Scientist: A phenylalanine in a loop near the N-terminus of flagellar assembly factor FliW sits against both CDR2 and CDR3 of this nanobody.

The target is: MIIHTKFEETIEVDEKDIIHFEQGLPGFEDEKNFVLIPMEGTPFSTLQSVSTRELAFFTTNPFLFFKEYDFEIIKSVQEYLRIKDVSDVMIQVILTIHEPLEKSTANLQAPLVINYKENLAKQVVLLDTTYGTRHELNESNLMGQEG

The starting binder is: EVQLVESGGGLVQAGGSLRLFCAASGFTVSNANLAWLRQAPGKRREWVADIIIFDLKSYADSVKDRFTISRDNAKNTVSLQMNSLKPEDTAIYFCARRDSVNLGGRFHEPEVYDYWGQGTQVTVSS

Here is the predicted structure of the unmutated complex.
């Protein structure tokens, strides 16, 4: 299938690569189908709506920047996403990109939990956590130092 | 201080071409989030095109395939090449910068831009 991205790209996508958010995303509950497009040479991706060209999100693997990031995927979410093993799971977090790049922020409170074997996903809002919605990337090990 | 100065506006016949330039100072354009917006008489300011981090570009449907945004890192400028101009493209064109980008938010609304140029007039005669 052919899709047009927010950034004027035309990409061919297999149906098996479409990620299904059955409940959409908060604020975008009618958007069910997305594709995750890596940005070559960077740790970043865009999560692009299949049906709405203008809708996309910057994302990253949070474990690349936040080594202590950890949370429990509760049983109801595991069953909803048909997760059978930890190896089925991919985690992405939505970014707000800032200049300079190290000032960009990640929403660690609401990860995207993706079963990449079943291509099912959900944005999970973590409860009873100290994680917030605006964790700066410069607070991570991206700089190669403890800063 | 951050400054944006537009140039290249003028009078052009329909079907013609024009290139706008935005000279930046106080920052480098190479990784900046920059856009062109326009305001026709009696209308709200509207988004035309942007170029953001990683040289990702997007265009309003009304200008798609006719306009091209680009940046020149050596001259520290952003430009808008406008081809196949129509009378409805008549407007004041503004260069703008935003400090942050959340693609899922109010991405193209004028309120998201932190810095603005003075504008340059483009007039397309029929």
């Amino acid at each position: 299938m052919i899709i047009h991205t927010k950034f004027e790209e035309t990409i061919e996508v297999d149906e098996k690569d479409i990620i299904h958010f059955e409940q959409g995303l908060p604020g975008f509950e009618d958007e069910k189908n997305f594709v995750l497009i890596p940005m070559e040479g960077t740790p970043f991706s865009t999560l692009q709506s299949v049906s709405t060209r203008e809708l996309a999100f910057f994302t990253t693997n949070p474990f690349l920047f936040f080594k202590e990031y950890d949370f429990e995927i509760i049983k109801s979410v595991q069953e909803y996403l048909r997760i059978k093993d930890v190896s089925d799971v991919m985690i992405q977090v939505i970014l707000t990109i800032h200049e300079p790049l190290e000032k960009s922020t990640a929403n660690l409170q609401a990860p995207l939990v993706i079963n990449y074997k079943e291509n099912l996903a959900k944005q999970v809002v973590l409860l009873d956590t100290t994680y917030g919605t605006r964790h700066e990337l410069n607070e991570s090990n991206l700089m190669g130092q403890e800063g | 201080e951050v400054q944006l100065v537009e140039s290249g506006g003028g009078l052009v016949q329909a079907g013609g071409s024009l290139r706008l330039f935005c000279a930046a100072s106080g920052f480098t354009v190479s990784n900046a989030n920059l856009a062109w917006l326009r305001q026709a008489p009696g209308k709200r300011r509207e988004w035309v095109a942007d170029i953001i981090i990683f040289d990702l570009k997007s265009y309003a449907d009304s200008v798609k395939d006719r306009f091209t945004i680009s940046r020149d890192n050596a001259k520290n400028t952003v430009s808008l090449q406008m081809n196949s101009l129509k009378p409805e493209d008549t407007a004041i064109y503004f260069c703008a910068r935003r400090d942050s980008v959340n693609l899922g938010g109010r991405f193209h609304e004028p309120e998201v831009y932190d810095y603005w140029g003075q504008g340059t007039q483009v007039t397309v005669s029929s």

Colleague: That is target F7, numbering sequentially along each chain. The complexes are computer models, so every structure and outcome here is predicted rather than measured. Each candidate is built on the running best and compared with it.

Scientist: What does F54I/S58T/D99H do? Binder F54 rests against target M39, T42 and F44, S58 grazes target K6 and E8, and D99 meets target H98 and the E99 backbone.

Colleague: Predicted binding is greatly reduced, with no reliable pose. Isoleucine may cover that hydrophobic patch poorly, but the three effects can't be separated.

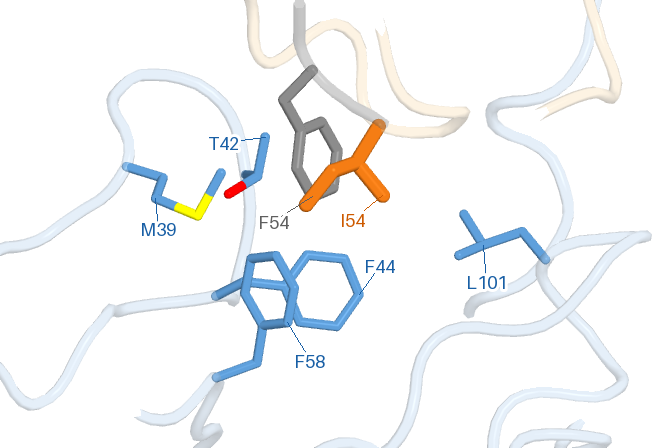
F54I near target M39, T42 and F44, with the old side chain gray, the new one orange and target residues blue. The close-ups each come from a single predicted structure, whose polar contacts are dashed; only those that persist from model to model count as bonds in the text.

Scientist: And A32K/L103Y/F107L? Binder A32 skims target E99, L103 nestles among target K6, F7, A56, F57 and F58, and F107 leans on target K6.

Colleague: It sharply reduces predicted binding and leaves the pose uncertain. Tyrosine may be too bulky or polar for the leucine's niche.

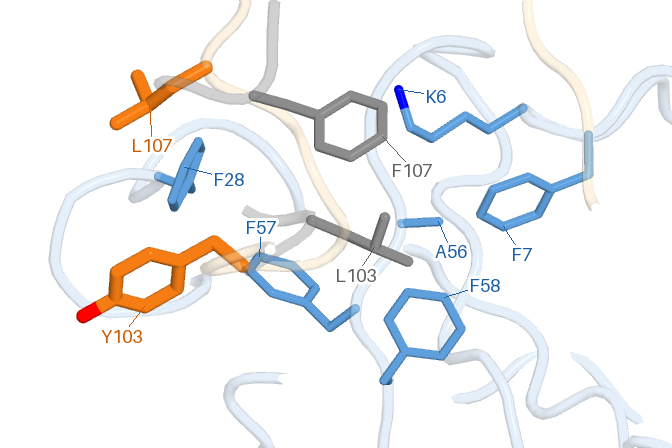
L103Y/F107L beside target K6, F7, F57 and F58.

Scientist: What about F54L/S58E/V101M? Besides changing F54 and S58 again, it replaces a valine that touches target F58 and pairs with the I97 backbone.

Colleague: Predicted binding is again much reduced, without a dependable pose. Losing the ring, adding an acid near target E8 or lengthening the valine could each contribute.

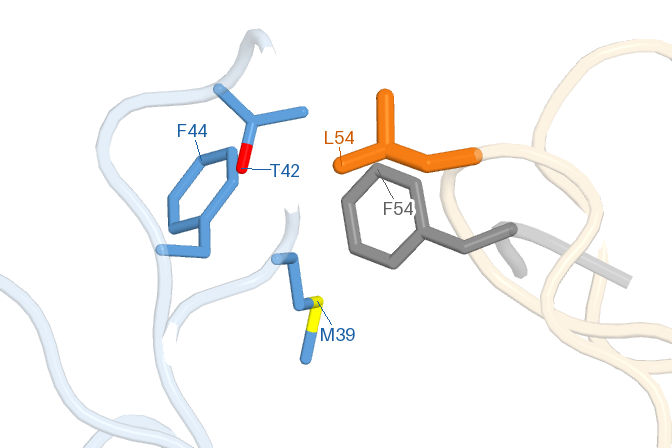
F54L with target M39, T42 and F44.

Scientist: How does L56W/K57M fare? Binder L56 lies against target F7 and F58, while K57 brushes target K6, F7 and E8.

Colleague: Modelled binding is strongly reduced, and no clear arrangement emerges. Tryptophan may crowd the two target rings.

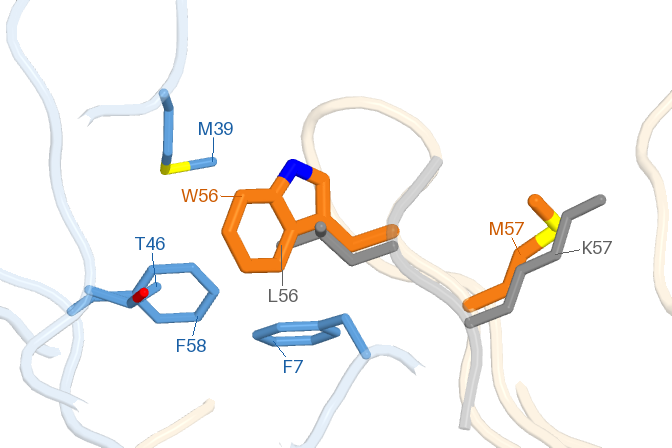
L56W/K57M near target F7, M39 and F58.

Scientist: And N102E/G104W? Binder N102 hydrogen-bonds to target T96, and G104 pairs backbones with target A56.

Colleague: Predicted binding is improved, making this the running best. E102 keeps the bond to target T96, W104 trades its backbone bond for packing against target F28, F57 and I94, and binder L103 gains a backbone hydrogen bond to target K6. Added hydrophobic contact may help, though neither mutation is isolated.

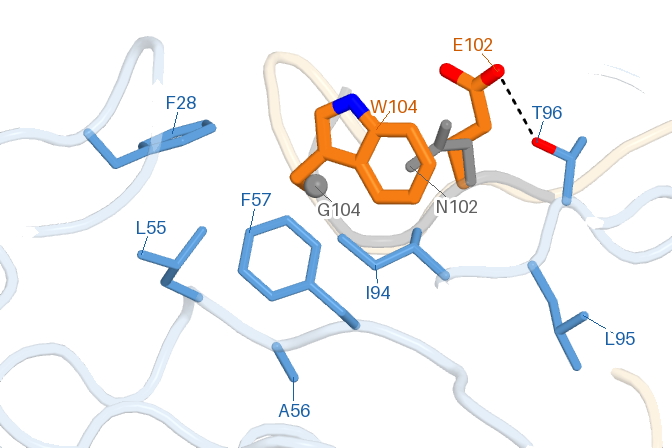
N102E/G104W among target F28, F57, I94 and T96.

Scientist: What of Y59A/L103Y/F107M? Binder Y59 rests on target E8, L103 fills its niche by target F7 and F58, and F107 meets target K6.

Colleague: Predicted binding is heavily reduced, with no trustworthy pose. A second loss involving L103Y suggests a poor fit, although F107 changes both times too.

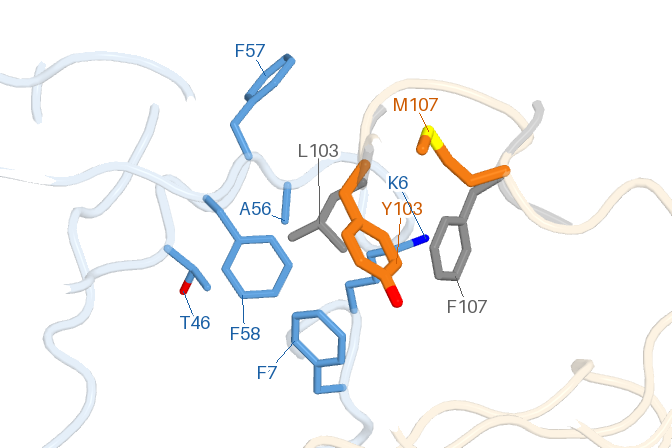
L103Y/F107M beside target K6, F7 and F58.

Scientist: And D55N/E102D/W104G? Binder D55 has no stable contact, E102 bonds to target T96, and W104 covers target F28, F57 and I94.

Colleague: This greatly reduces computed binding, and the placement is unresolved. Aspartate might reach target T96 less easily, but no single mutation can be blamed.

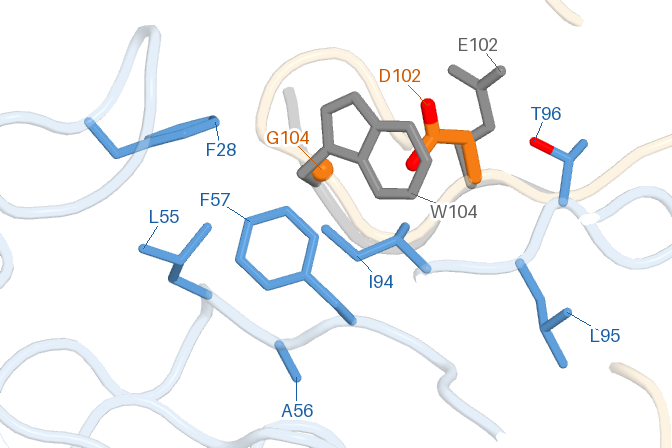
E102D/W104G near target F28, F57, I94 and T96.

Scientist: What happens with L56N/V101G? Binder L56 touches target F7 and F58, and V101 pairs with the backbone of target I97.

Colleague: Predicted binding is much reduced, with no convincing pose. Polar asparagine probably suits those rings poorly, and glycine may loosen the paired backbone.

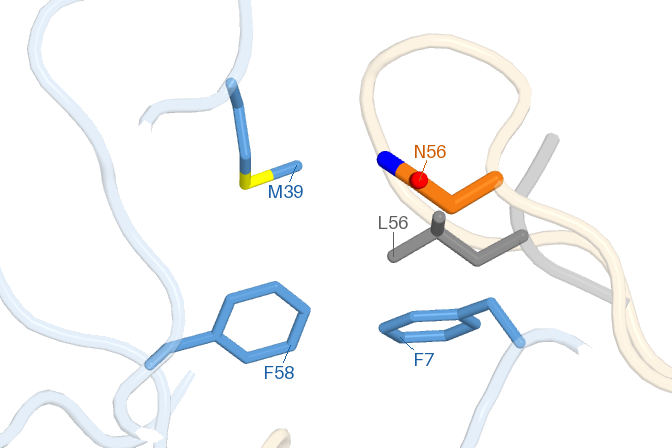
L56N with target F7, M39 and F58.

Scientist: How about K57L/G105E? Binder K57 only grazes target F7 and E8, as G105 does target F28.

Colleague: Predicted binding is reduced. L57 keeps those light contacts, E105 brushes target K6, and binder W104 gains a backbone bond with target A56. These contacts don't explain the loss.

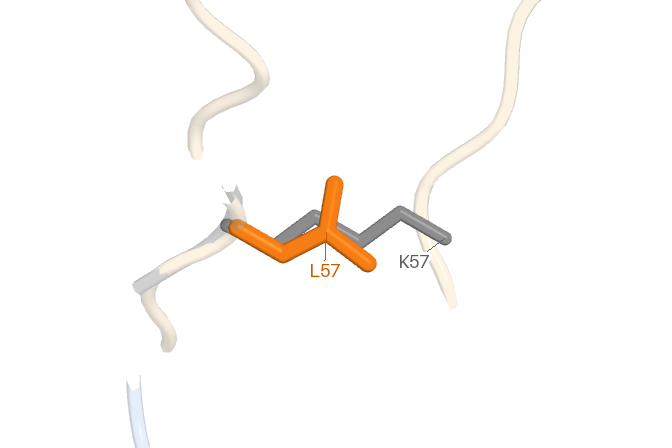
K57L, with no target residue close enough to be drawn.

Scientist: And F54I/Y59L/V101L? Binder F54 now touches target M39, F44 and L101, Y59 meets target E8, and V101 pairs with target I97.

Colleague: Expected binding is sharply reduced, and the pose is unreliable. Every candidate replacing F54 fares badly, hinting that the ring matters, though other mutations always accompany it.

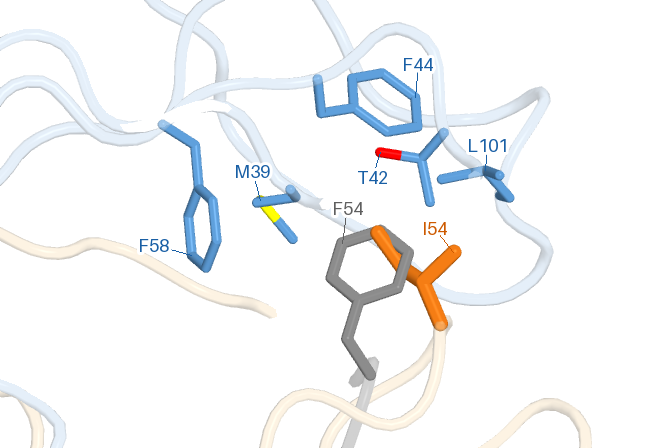
F54I near target M39, F44 and L101.

Scientist: What does L56F/S100N/W104F do? Binder L56 sits on target F7 and F58, S100 on target H98, and W104 on target F28, F57 and I94.

Colleague: It strongly reduces predicted binding, leaving no credible pose. As with tryptophan, a ring at binder position 56 may fit less well than leucine.

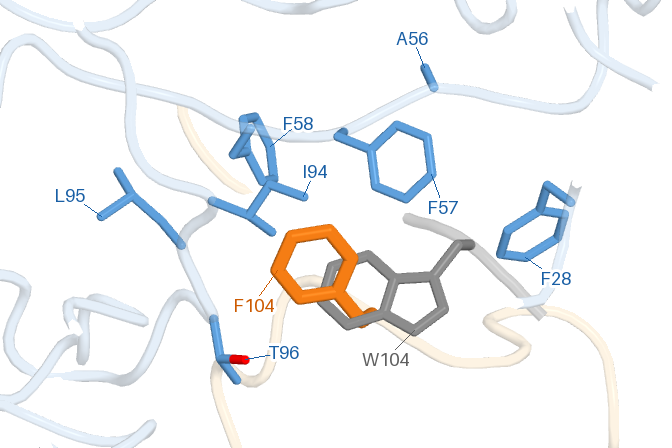
W104F laid onto the earlier design's pose, near target F28, F57 and I94.

Scientist: And A32I/Y59G, where the alanine skims target E99 and the tyrosine rests on target E8?

Colleague: Predicted binding is essentially unchanged, so the running best stays. I32 presses against target E99 and the G59 backbone bonds to target E8, while binder K64 loses its salt bridge to that glutamate. Gains and losses may cancel.

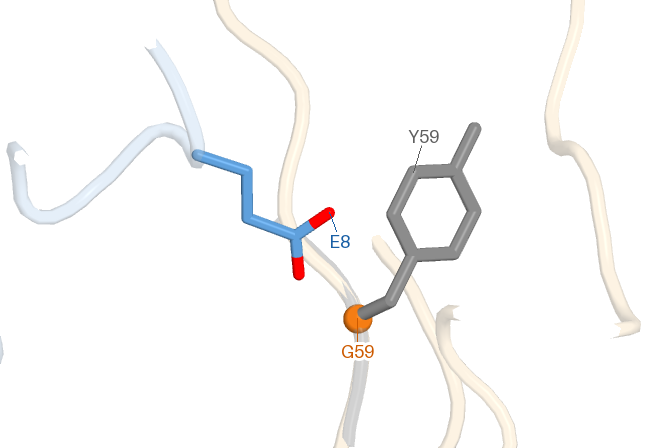
Y59G beside target E8.

Scientist: What about K57I/W104G/F107D? Binder K57 grazes target F7 and E8, W104 covers target F28, F57 and I94, and F107 leans on target K6.

Colleague: Predicted binding is greatly improved, and this becomes the running best. D107 forms a salt bridge with target K6, whose backbone gains a hydrogen bond from binder S58. I57 and G104 touch only lightly. Binder E102 and L103 lose their hydrogen bonds to target T96 and K6, and binder K64 its packing against target E8. The new charge pair plausibly outweighs these losses, though its effect isn't isolated. The tryptophan is dispensable in this combination.

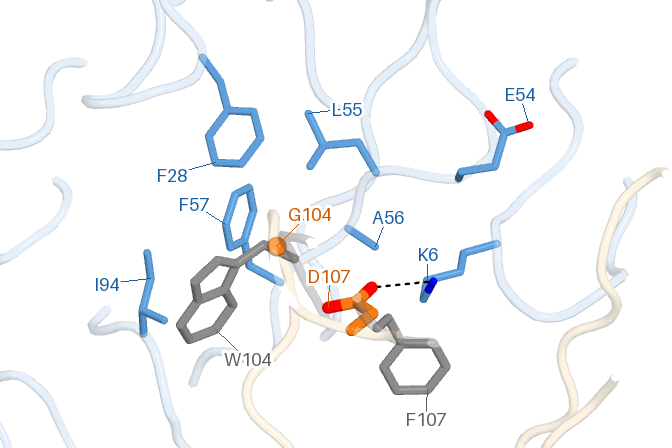
W104G/F107D among target K6, F28, F57 and I94.

Scientist: And I57D/S100D? Binder I57 brushes target K6, F7 and E8, and S100 rests on target H98.

Colleague: Predicted binding is heavily reduced. D100 adds a hydrogen bond to target H98 and contact with T96, and D57 stays peripheral, but binder S58 loses its bond to target K6. Repulsion from target E8 and E99 may penalize the new acids.

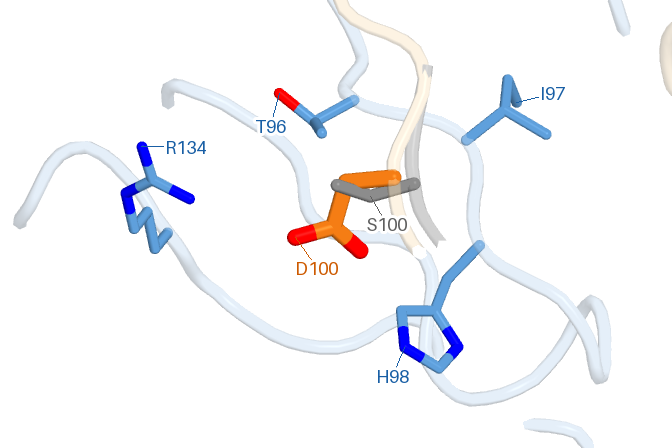
S100D near target T96, I97 and H98.

Scientist: How does A32Y/I53L/D99S fare? Binder A32 skims target E99, I53 contacts target I97 and L101, and D99 pairs backbones with target E99.

Colleague: Modelled binding is much reduced, without a settled pose. Isoleucine's branching may matter, but either other mutation could be responsible.

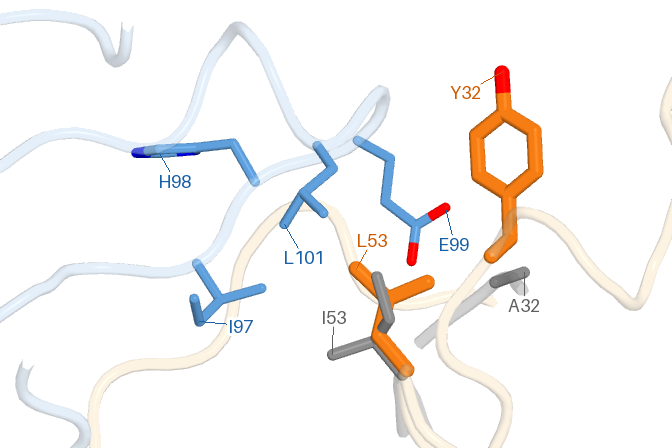
A32Y/I53L beside target I97, E99 and L101.

Scientist: And I57K/S100N/V101P? Binder I57 lightly touches target K6 to E8, S100 meets target H98, and V101 pairs with target I97.

Colleague: Predicted binding is sharply reduced, and the placement is doubtful. Proline lacks an amide hydrogen and restricts the chain, so it probably disrupts the backbone pairing.

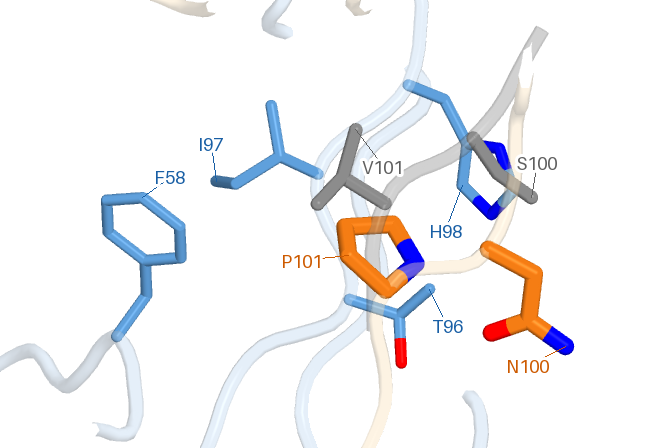
S100N/V101P with target F58, I97 and H98.

Scientist: What of L56Q/V101Y/H108E? Binder L56 lies against target F7, M39 and F58, V101 pairs with target I97, and H108 grazes target K6.

Colleague: It greatly reduces predicted binding, with no dependable pose. A polar group in the hydrophobic patch or a bulky ring beside the paired backbones could explain that.

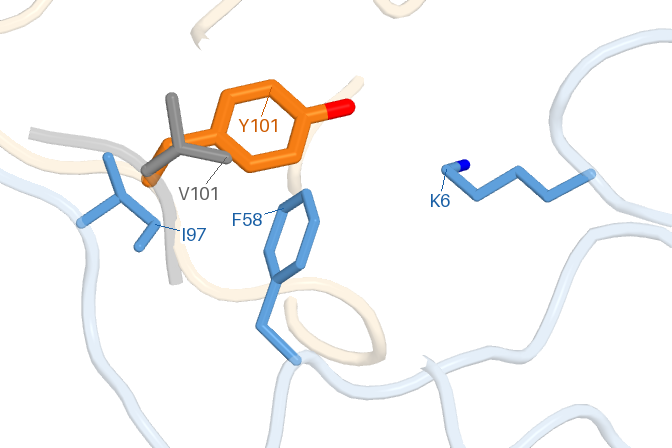
V101Y near target K6, F58 and I97.

Scientist: And S100A/D107G, where the serine rests on target H98 and the aspartate bridges to target K6?

Colleague: Predicted binding is strongly reduced. A100 still touches target H98, while G107 has no lasting contact. The missing salt bridge is the likelier cause, although the serine hydroxyl may also count.

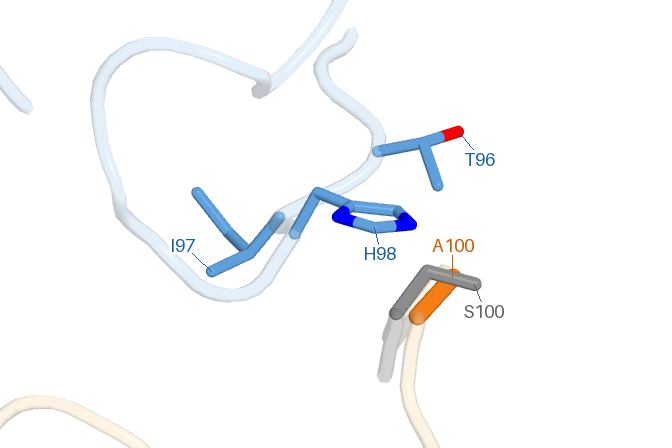
S100A beside target T96, I97 and H98.

Scientist: Which design ranks highest overall?

Colleague: The one carrying K57I/N102E/F107D, with position 104 back to glycine. Its predicted binding is greatly improved over the start, and its interface is modelled with moderate confidence.

Its sequence is: EVQLVESGGGLVQAGGSLRLFCAASGFTVSNANLAWLRQAPGKRREWVADIIIFDLISYADSVKDRFTISRDNAKNTVSLQMNSLKPEDTAIYFCARRDSVELGGRDHEPEVYDYWGQGTQVTVSS

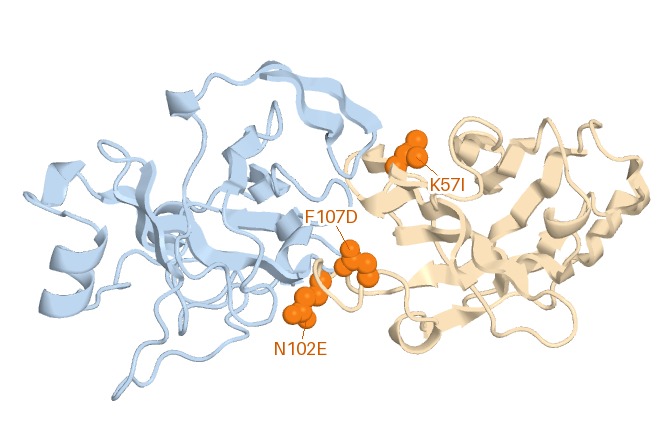
The whole final complex, with the target pale blue, the binder pale orange and the side chains of K57I/N102E/F107D as orange spheres.

Scientist: So what does FliW want from a binder?

Colleague: The predictions favor a closely fitted hydrophobic core: aliphatic I52, L56 and L103 against target F7 and F58, I53 against target I97 and L101, and aromatic F54 over target M39 and F44. Binder D99 and V101 pair backbones with target E99 and I97, with small S100 between them and E102 against target T96. Around this, they favor complementary charges, particularly an acid at binder 107 for target K6, alongside the retained bridges from binder D61, K64 and R97 to target R53, E8 and E99.

Because the mutations come in groups, the cautions are inferences. On the binder, the predictions argue against losing the ring at 54, aromatic or polar residues at 56, tyrosine at 103, replacing the valine at 101, and adding acids at 57 and 100 together.